# A nanobody against a pirin C-terminal domain-containing protein

The target was a pirin C-terminal domain-containing protein from Gammaproteobacteria.

Target sequence: MRKTFEFEVKGHNVKITNSWFSGAKLYVNGDLKDTDKTRVARGDVALLATNLGEAGFLQIKPLSTPFTVEMDAYLVVGNNSEHVYSSHKQLNQ

Starting nanobody, numbered sequentially along the chain: QVQLQESGGGLVQAGGSLRLSCAVSGITVSSSFLYWYRQAPGKQRELVAIISSKGEPYYADSAKGRFTISRDNTKNTVYLQMDNLKPEDTAVYYCNAPRSDDDYWGQGTQVTVSS

All complexes were modeled, so the structures and binding outcomes are predictions rather than measurements.

## The CDR3 and CDR2 loops

The mutant P98G/S100Y ranked higher than the starting design and became the template, the best design so far, on which further changes were made. In the binder's CDR3, Pro98 had grazed target Val45, and Gly98 grazed both Asp44 and Val45. Ser100 had hydrogen-bonded to target Arg42 and Asp44, whereas Tyr100 found no lasting partner. The contacts therefore did not explain the gain, although glycine may have let the loop settle more freely.

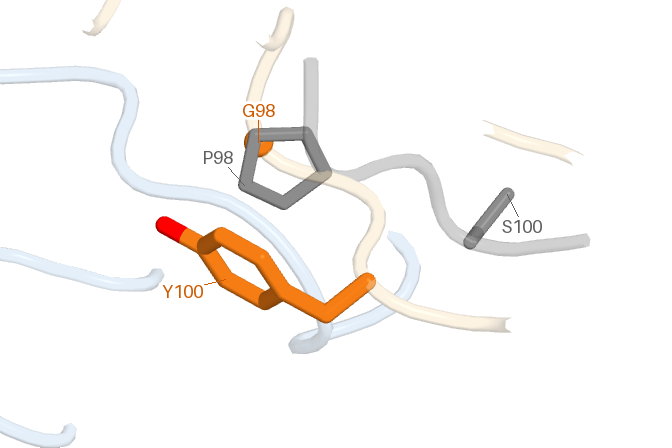
P98G and S100Y, with the old binder laid onto the new pose, old side chains gray, new ones orange and no target residue (blue in other close-ups) near enough to draw. Each close-up shows one of several predicted models, with close polar atoms joined by dashes; the text goes by what most predictions agree on, which may be fewer bonds.

With I50R/E56Y in CDR2, predicted affinity decreased sharply, and the complex could not be modeled reliably. Binder Ile50 had rested against target Phe57, while Glu56 had lain along target Thr50 and Asn51 and bonded to the Asn51 backbone. A charge beside the phenylalanine or a bulky ring against the strand could each have been responsible.

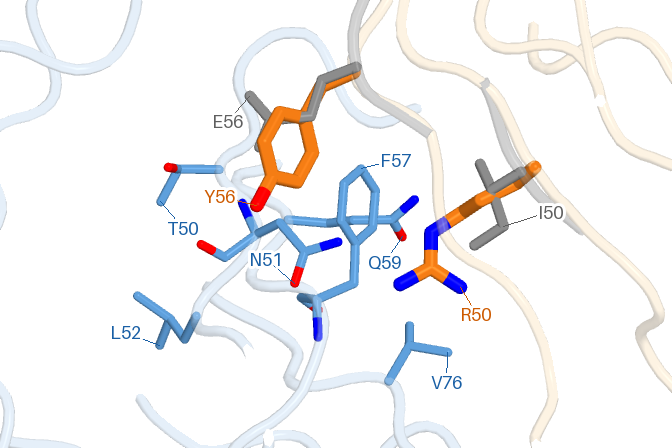
I50R and E56Y laid onto the earlier pose, with target Thr50, Asn51, Phe57 and Val76.

The mutant K54R/P57T ranked better and replaced the template. Binder Lys54 had formed a salt bridge with target Asp34 and a hydrogen bond to the Thr35 backbone. Arg54 kept the bridge and also packed against Asp34, as its broad, flat guanidinium group allows. Thr57 preserved the proline's main-chain bond to target Asn51. Elsewhere, the backbone of binder Arg45 gained a bond to target Asn79, and binder Phe33 lost touch with target Phe57. Neither change could be credited separately.

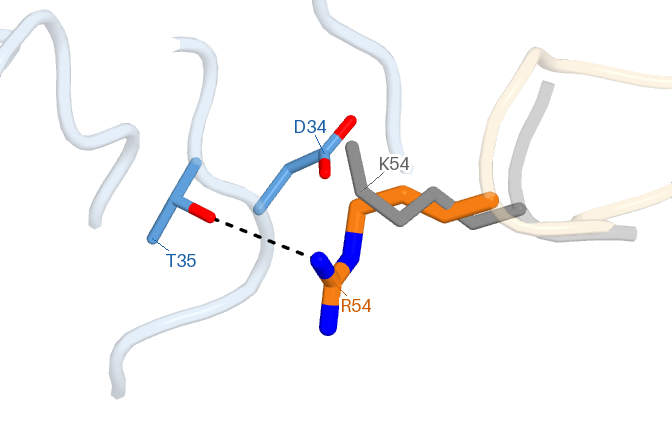
K54R beside target Asp34 and Thr35.

Predicted affinity increased with E56Q alone, and this change was carried forward. Binder Gln56 gave up the glutamate's packing but hydrogen-bonded to the backbone of target Lys33 and Ala49 as well as Asn51. An amide can both donate and accept hydrogen bonds, whereas a carboxylate only accepts them, which probably suited these exposed main-chain groups. Removing a negative charge near target Asp34 may also have helped, although binder Arg54 no longer packed on that residue.

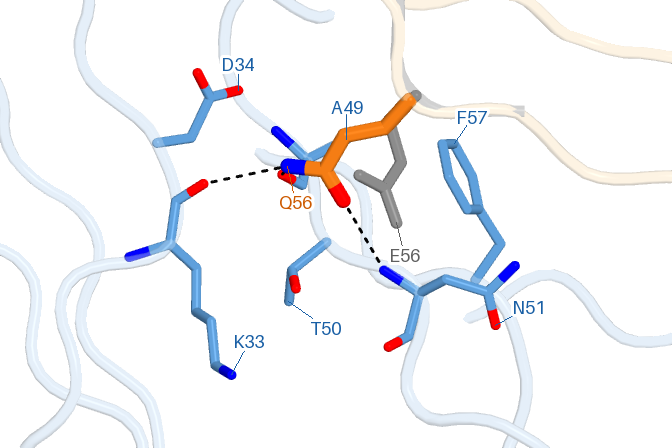
E56Q among target Lys33, Asp34, Ala49, Thr50 and Asn51.

## The aromatic residues at binder positions 33 and 58

The mutant F33W/Y58N ranked far lower and yielded no dependable model of the complex. In the template, Phe33 of CDR1 covered target Ala46, Leu47, Leu48, Ala49 and Gln59. Tyr58 of CDR2 lay on target Phe57 and Val76 and bonded to the Gly78 backbone. Tryptophan may have been too large for the first site, and asparagine too short and polar for the second.

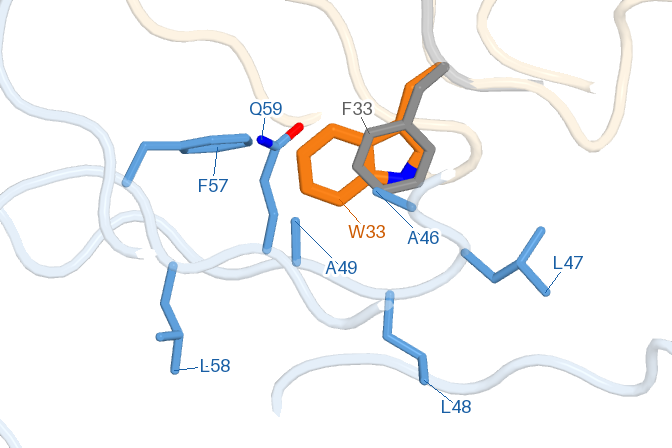
F33W laid onto the earlier pose, with target Ala46 to Ala49 and Phe57 to Gln59.

The chemically conservative pair F33L/Y58F also ranked far worse. Binder Leu33 kept most of the phenylalanine's contacts but missed target Leu48. Phe58 still lay on target Phe57 and Val76 but, lacking a hydroxyl, could not bond to Gly78. Renewed packing of binder Arg54 on target Asp34 and a bond from binder Gln56 to target Thr50 did not compensate. Hydrophobic character alone was apparently insufficient at one or both sites.

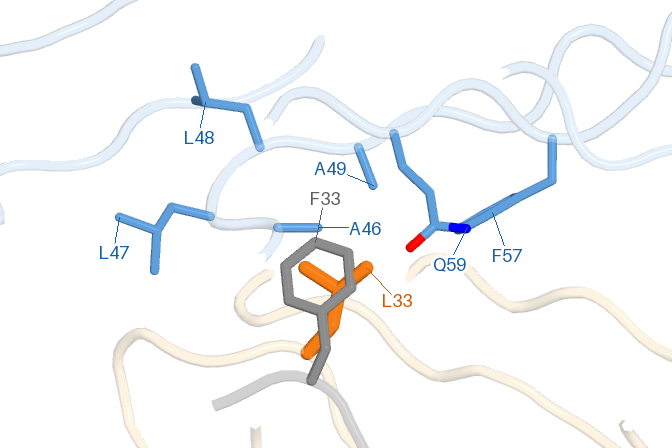
F33L against target Ala46 to Ala49, Phe57 and Gln59.

For F33I/Q56D, predicted affinity decreased. Binder Ile33 touched target Ala46 to Leu48 but reached neither Ala49 nor Gln59. Asp56 engaged target Thr50 and Asn51 while losing the backbone bonds to Lys33 and Ala49, as might be expected of a shorter side chain without a donor. Around target Asp34, binder Arg54 traded its salt bridge for packing and Ser53 gained a hydrogen bond. Binder Tyr58 shifted from target Val76 toward Gly56, so the cost could have arisen in several places.

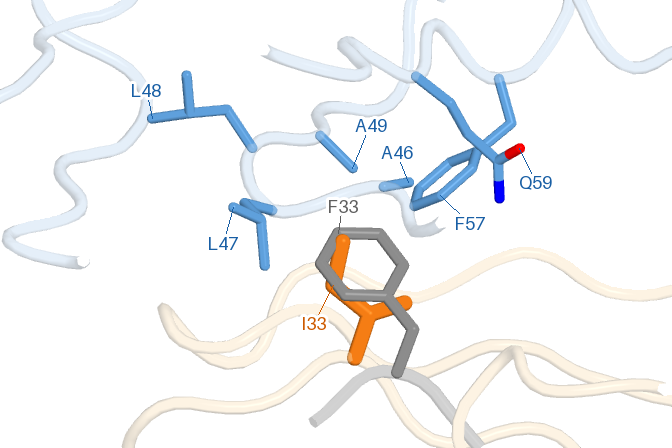
F33I against target Ala46 to Ala49, Phe57 and Gln59.

The mutant F33G/R54Q/Y58M ranked far below the template, and its placement on the target was uncertain. In the template model, binder Arg54 formed salt bridges with target Asp34 and Asp36 and bonded to the backbone of Thr35 and Leu47. Neutral glutamine could not supply that charge pairing, glycine left no side chain at position 33, and methionine lacked the ring and hydroxyl of Tyr58. Any of these losses might have mattered.

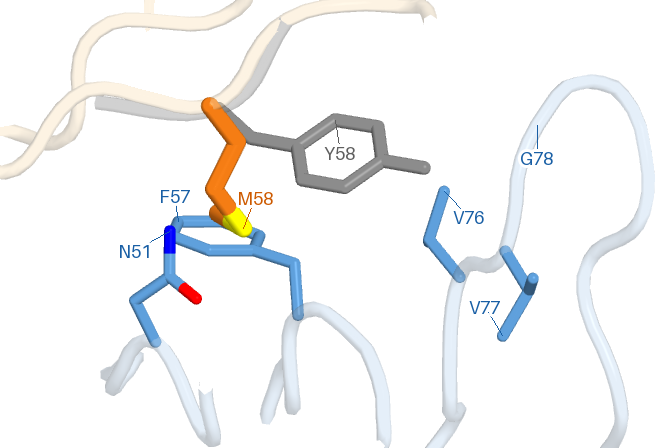
Y58M laid onto the earlier pose, with target Asn51, Phe57 and Val76 to Gly78.

## CDR3 and the loops facing target Ala46 to Ala49

The CDR3 mutant Y100T/D101E/D102G ranked higher and became the template. None of these binder positions contacted the target consistently before or after, so the contacts offered no explanation. An altered loop conformation or the removal of a negative charge may have acted indirectly.

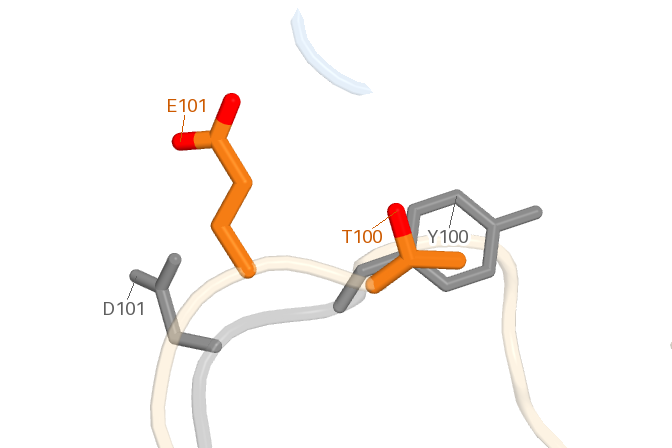
Y100T and D101E, with no target residue close enough to be drawn.

A large decrease in predicted affinity followed F33V/Y58M, for which no reliable binding mode emerged. Valine was probably too short to span target Ala46 to Ala49 and Gln59 as binder Phe33 had, and Met58 could not reproduce the tyrosine's bond to target Gly78. Binder Arg54 was retained this time, so replacing the two aromatic residues was enough for a severe loss.

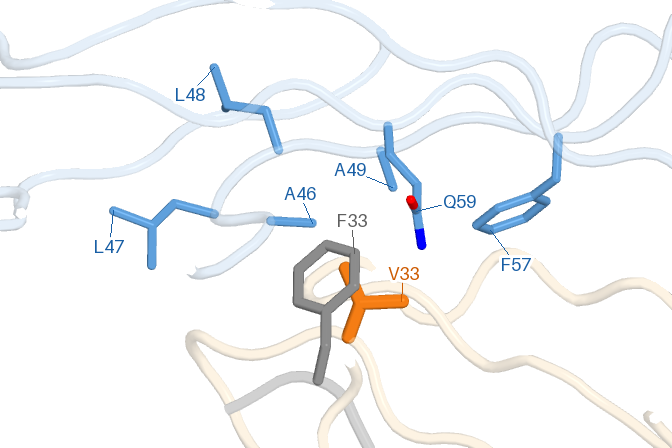
F33V with target Ala46 to Ala49, Phe57 and Gln59.

The CDR2 mutant S53Y/Q56G ranked much worse and could not be positioned with confidence. Binder Ser53 had only brushed target Leu47, and a tyrosine there may have crowded the interface. Gln56, in this template, bonded to the backbone of target Lys33 and Ala49 and rested on Thr50 and Phe57. Glycine removed the side chain responsible for those interactions.

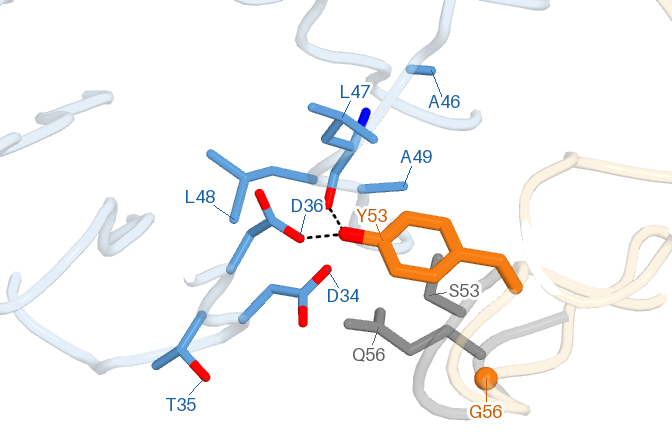
S53Y and Q56G near target Asp34 to Asp36 and Ala46 to Ala49.

With F33N/L34N in CDR1, the design ranked far lower. Binder Asn33 hydrogen-bonded to the backbone of target Ala46 but lost the broad packing of the phenylalanine, probably a poor exchange on a largely nonpolar patch. Binder Tyr58 gained contact with target Gly56. Binder position 34 had no stable target contact in either form, although this leucine typically points into a nanobody's core, where asparagine could disturb the fold.

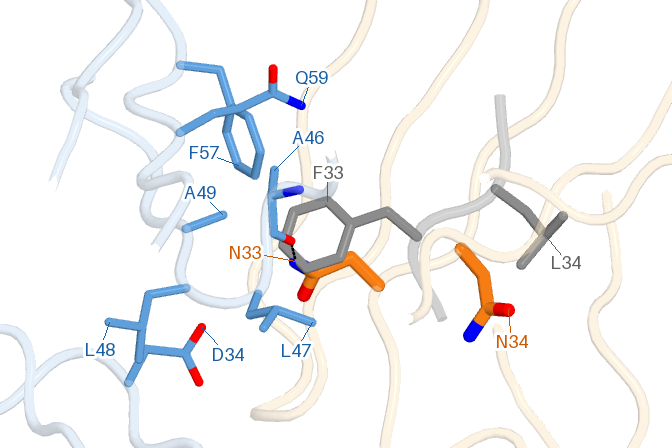
F33N and L34N with target Asp34, Ala46 to Ala49, Phe57 and Gln59.

## The surface around target Phe57 and Gln59

Predicted affinity decreased steeply for F33M/Y35Q/I50W, and the modeled complex was unreliable. Besides replacing the ring of binder Phe33 with a flexible chain, this mutant shortened Tyr35, which had both packed against and hydrogen-bonded to target Gln59. It also put a much larger residue where binder Ile50 had met target Phe57. The individual effects could not be separated.

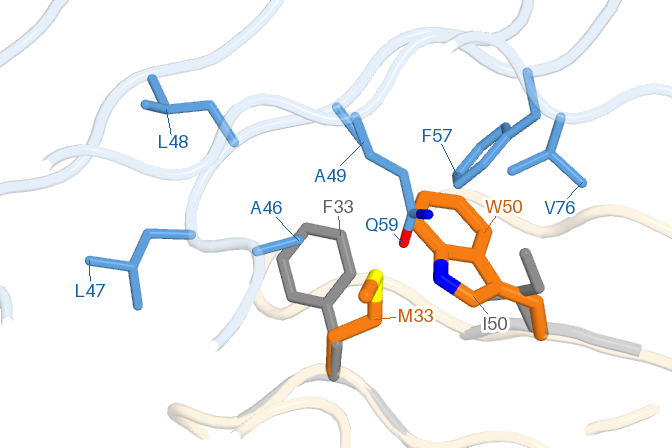
F33M and I50W laid onto the earlier pose, with target Ala46 to Ala49, Phe57, Gln59 and Val76.

The single change Y35I ranked far worse, again without a trustworthy pose. Isoleucine had neither the reach of binder Tyr35 nor a hydroxyl to offer target Gln59. This mutant isolated the importance of the tyrosine, though it did not distinguish the ring from the hydrogen bond.

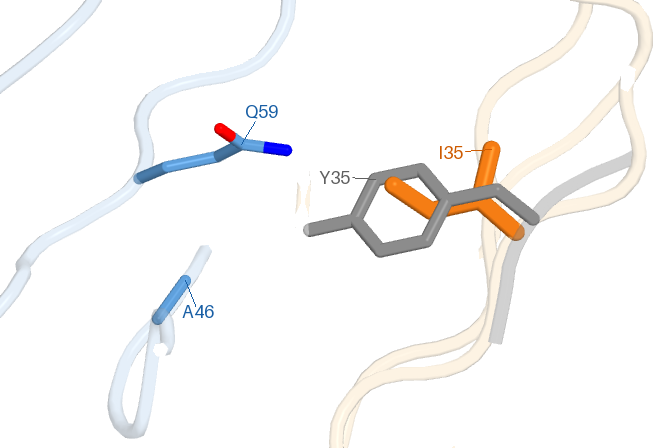
Y35I beside target Ala46 and Gln59.

The pair Q56F/G98D ranked much lower than the template. Binder Phe56 packed against target Asp34 and Phe57 but could not form the glutamine's backbone bonds to Lys33 and Ala49. Where Gly98 had skimmed target Asp44, Asp98 lay against Val45 and bonded to the Ala46 backbone. Binder Arg99 meanwhile lost its salt bridge with target Asp44, perhaps because the new carboxylate competed for the arginine or repelled Asp44. The added packing evidently did not offset the lost polar interactions.

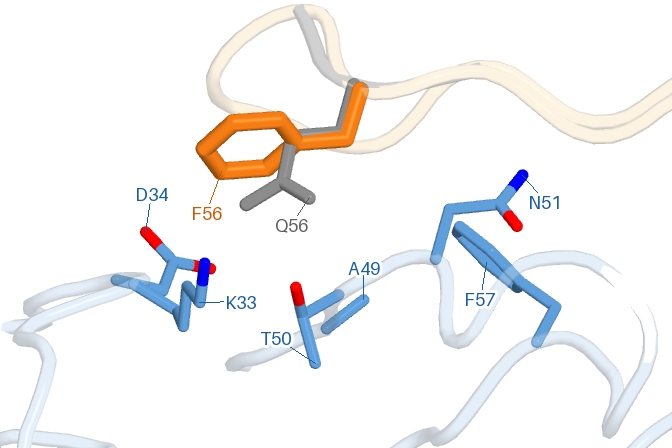
Q56F among target Lys33, Asp34, Ala49 to Asn51 and Phe57.

With Y58L alone, predicted affinity decreased. Binder Leu58 still touched target Phe57 and Val76, but the bond to the Gly78 backbone disappeared. Phe58 had lost the same bond, and every mutant lacking Tyr58 ranked lower, suggesting that the hydroxyl contributed beyond the nonpolar packing.

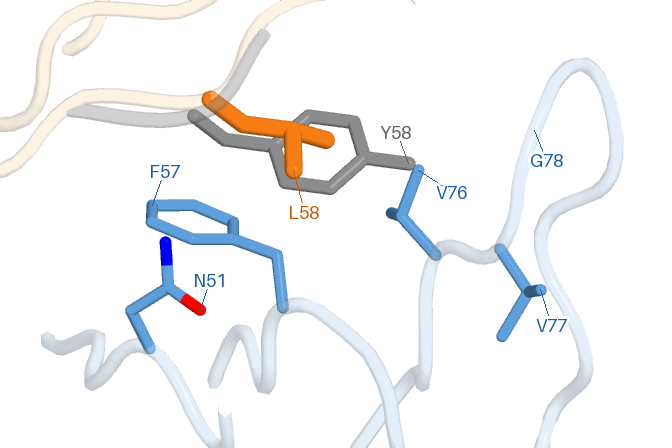
Y58L with target Asn51, Phe57 and Val76 to Gly78.

## The interface as a whole

The best design carried K54R, E56Q, P57T, P98G, S100T, D101E and D102G. It ranked far higher than the starting nanobody, and its interface was predicted with confidence.

Its sequence was: QVQLQESGGGLVQAGGSLRLSCAVSGITVSSSFLYWYRQAPGKQRELVAIISSRGQTYYADSAKGRFTISRDNTKNTVYLQMDNLKPEDTAVYYCNAGRTEGDYWGQGTQVTVSS

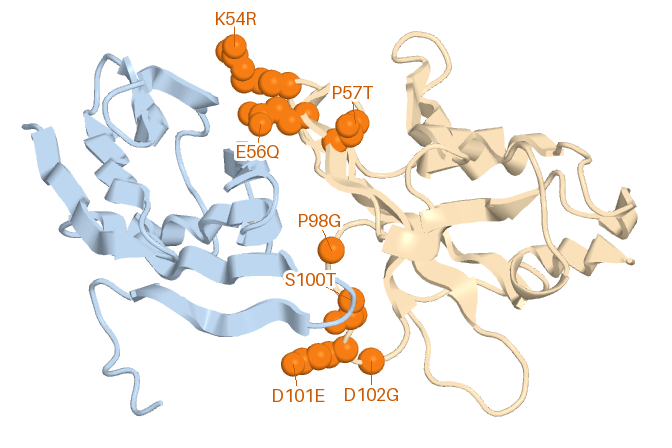
The whole final complex, with the target pale blue, the binder pale orange and side chains that differ from the start as orange spheres.

The predictions favored an aromatic center: binder Phe33 across target Ala46 to Ala49, Tyr35 against target Gln59, and Tyr58 on target Phe57 and Val76 with its hydroxyl reaching Gly78. A compact hydrophobic residue, binder Ile50, also met target Phe57. Both tyrosines were supported by single changes, whereas Phe33 and Ile50 were only ever replaced alongside other residues.

Around this center, the predictions favored a neutral amide at binder position 56 for the backbone of target Lys33 and Ala49, and positive side chains at 54 and 99 for target Asp34 and Asp44. Main-chain bonds from binder Arg45 and Leu47 to target Asn79, and from binder Thr57 to target Asn51, completed the interface. Binder positions 100 to 102 tolerated change and needed no direct contact. The changes to avoid were replacement of the aromatic residues and loss of the amide at 56 and, less certainly, bulky residues at 50 or 53 and an acid at 98.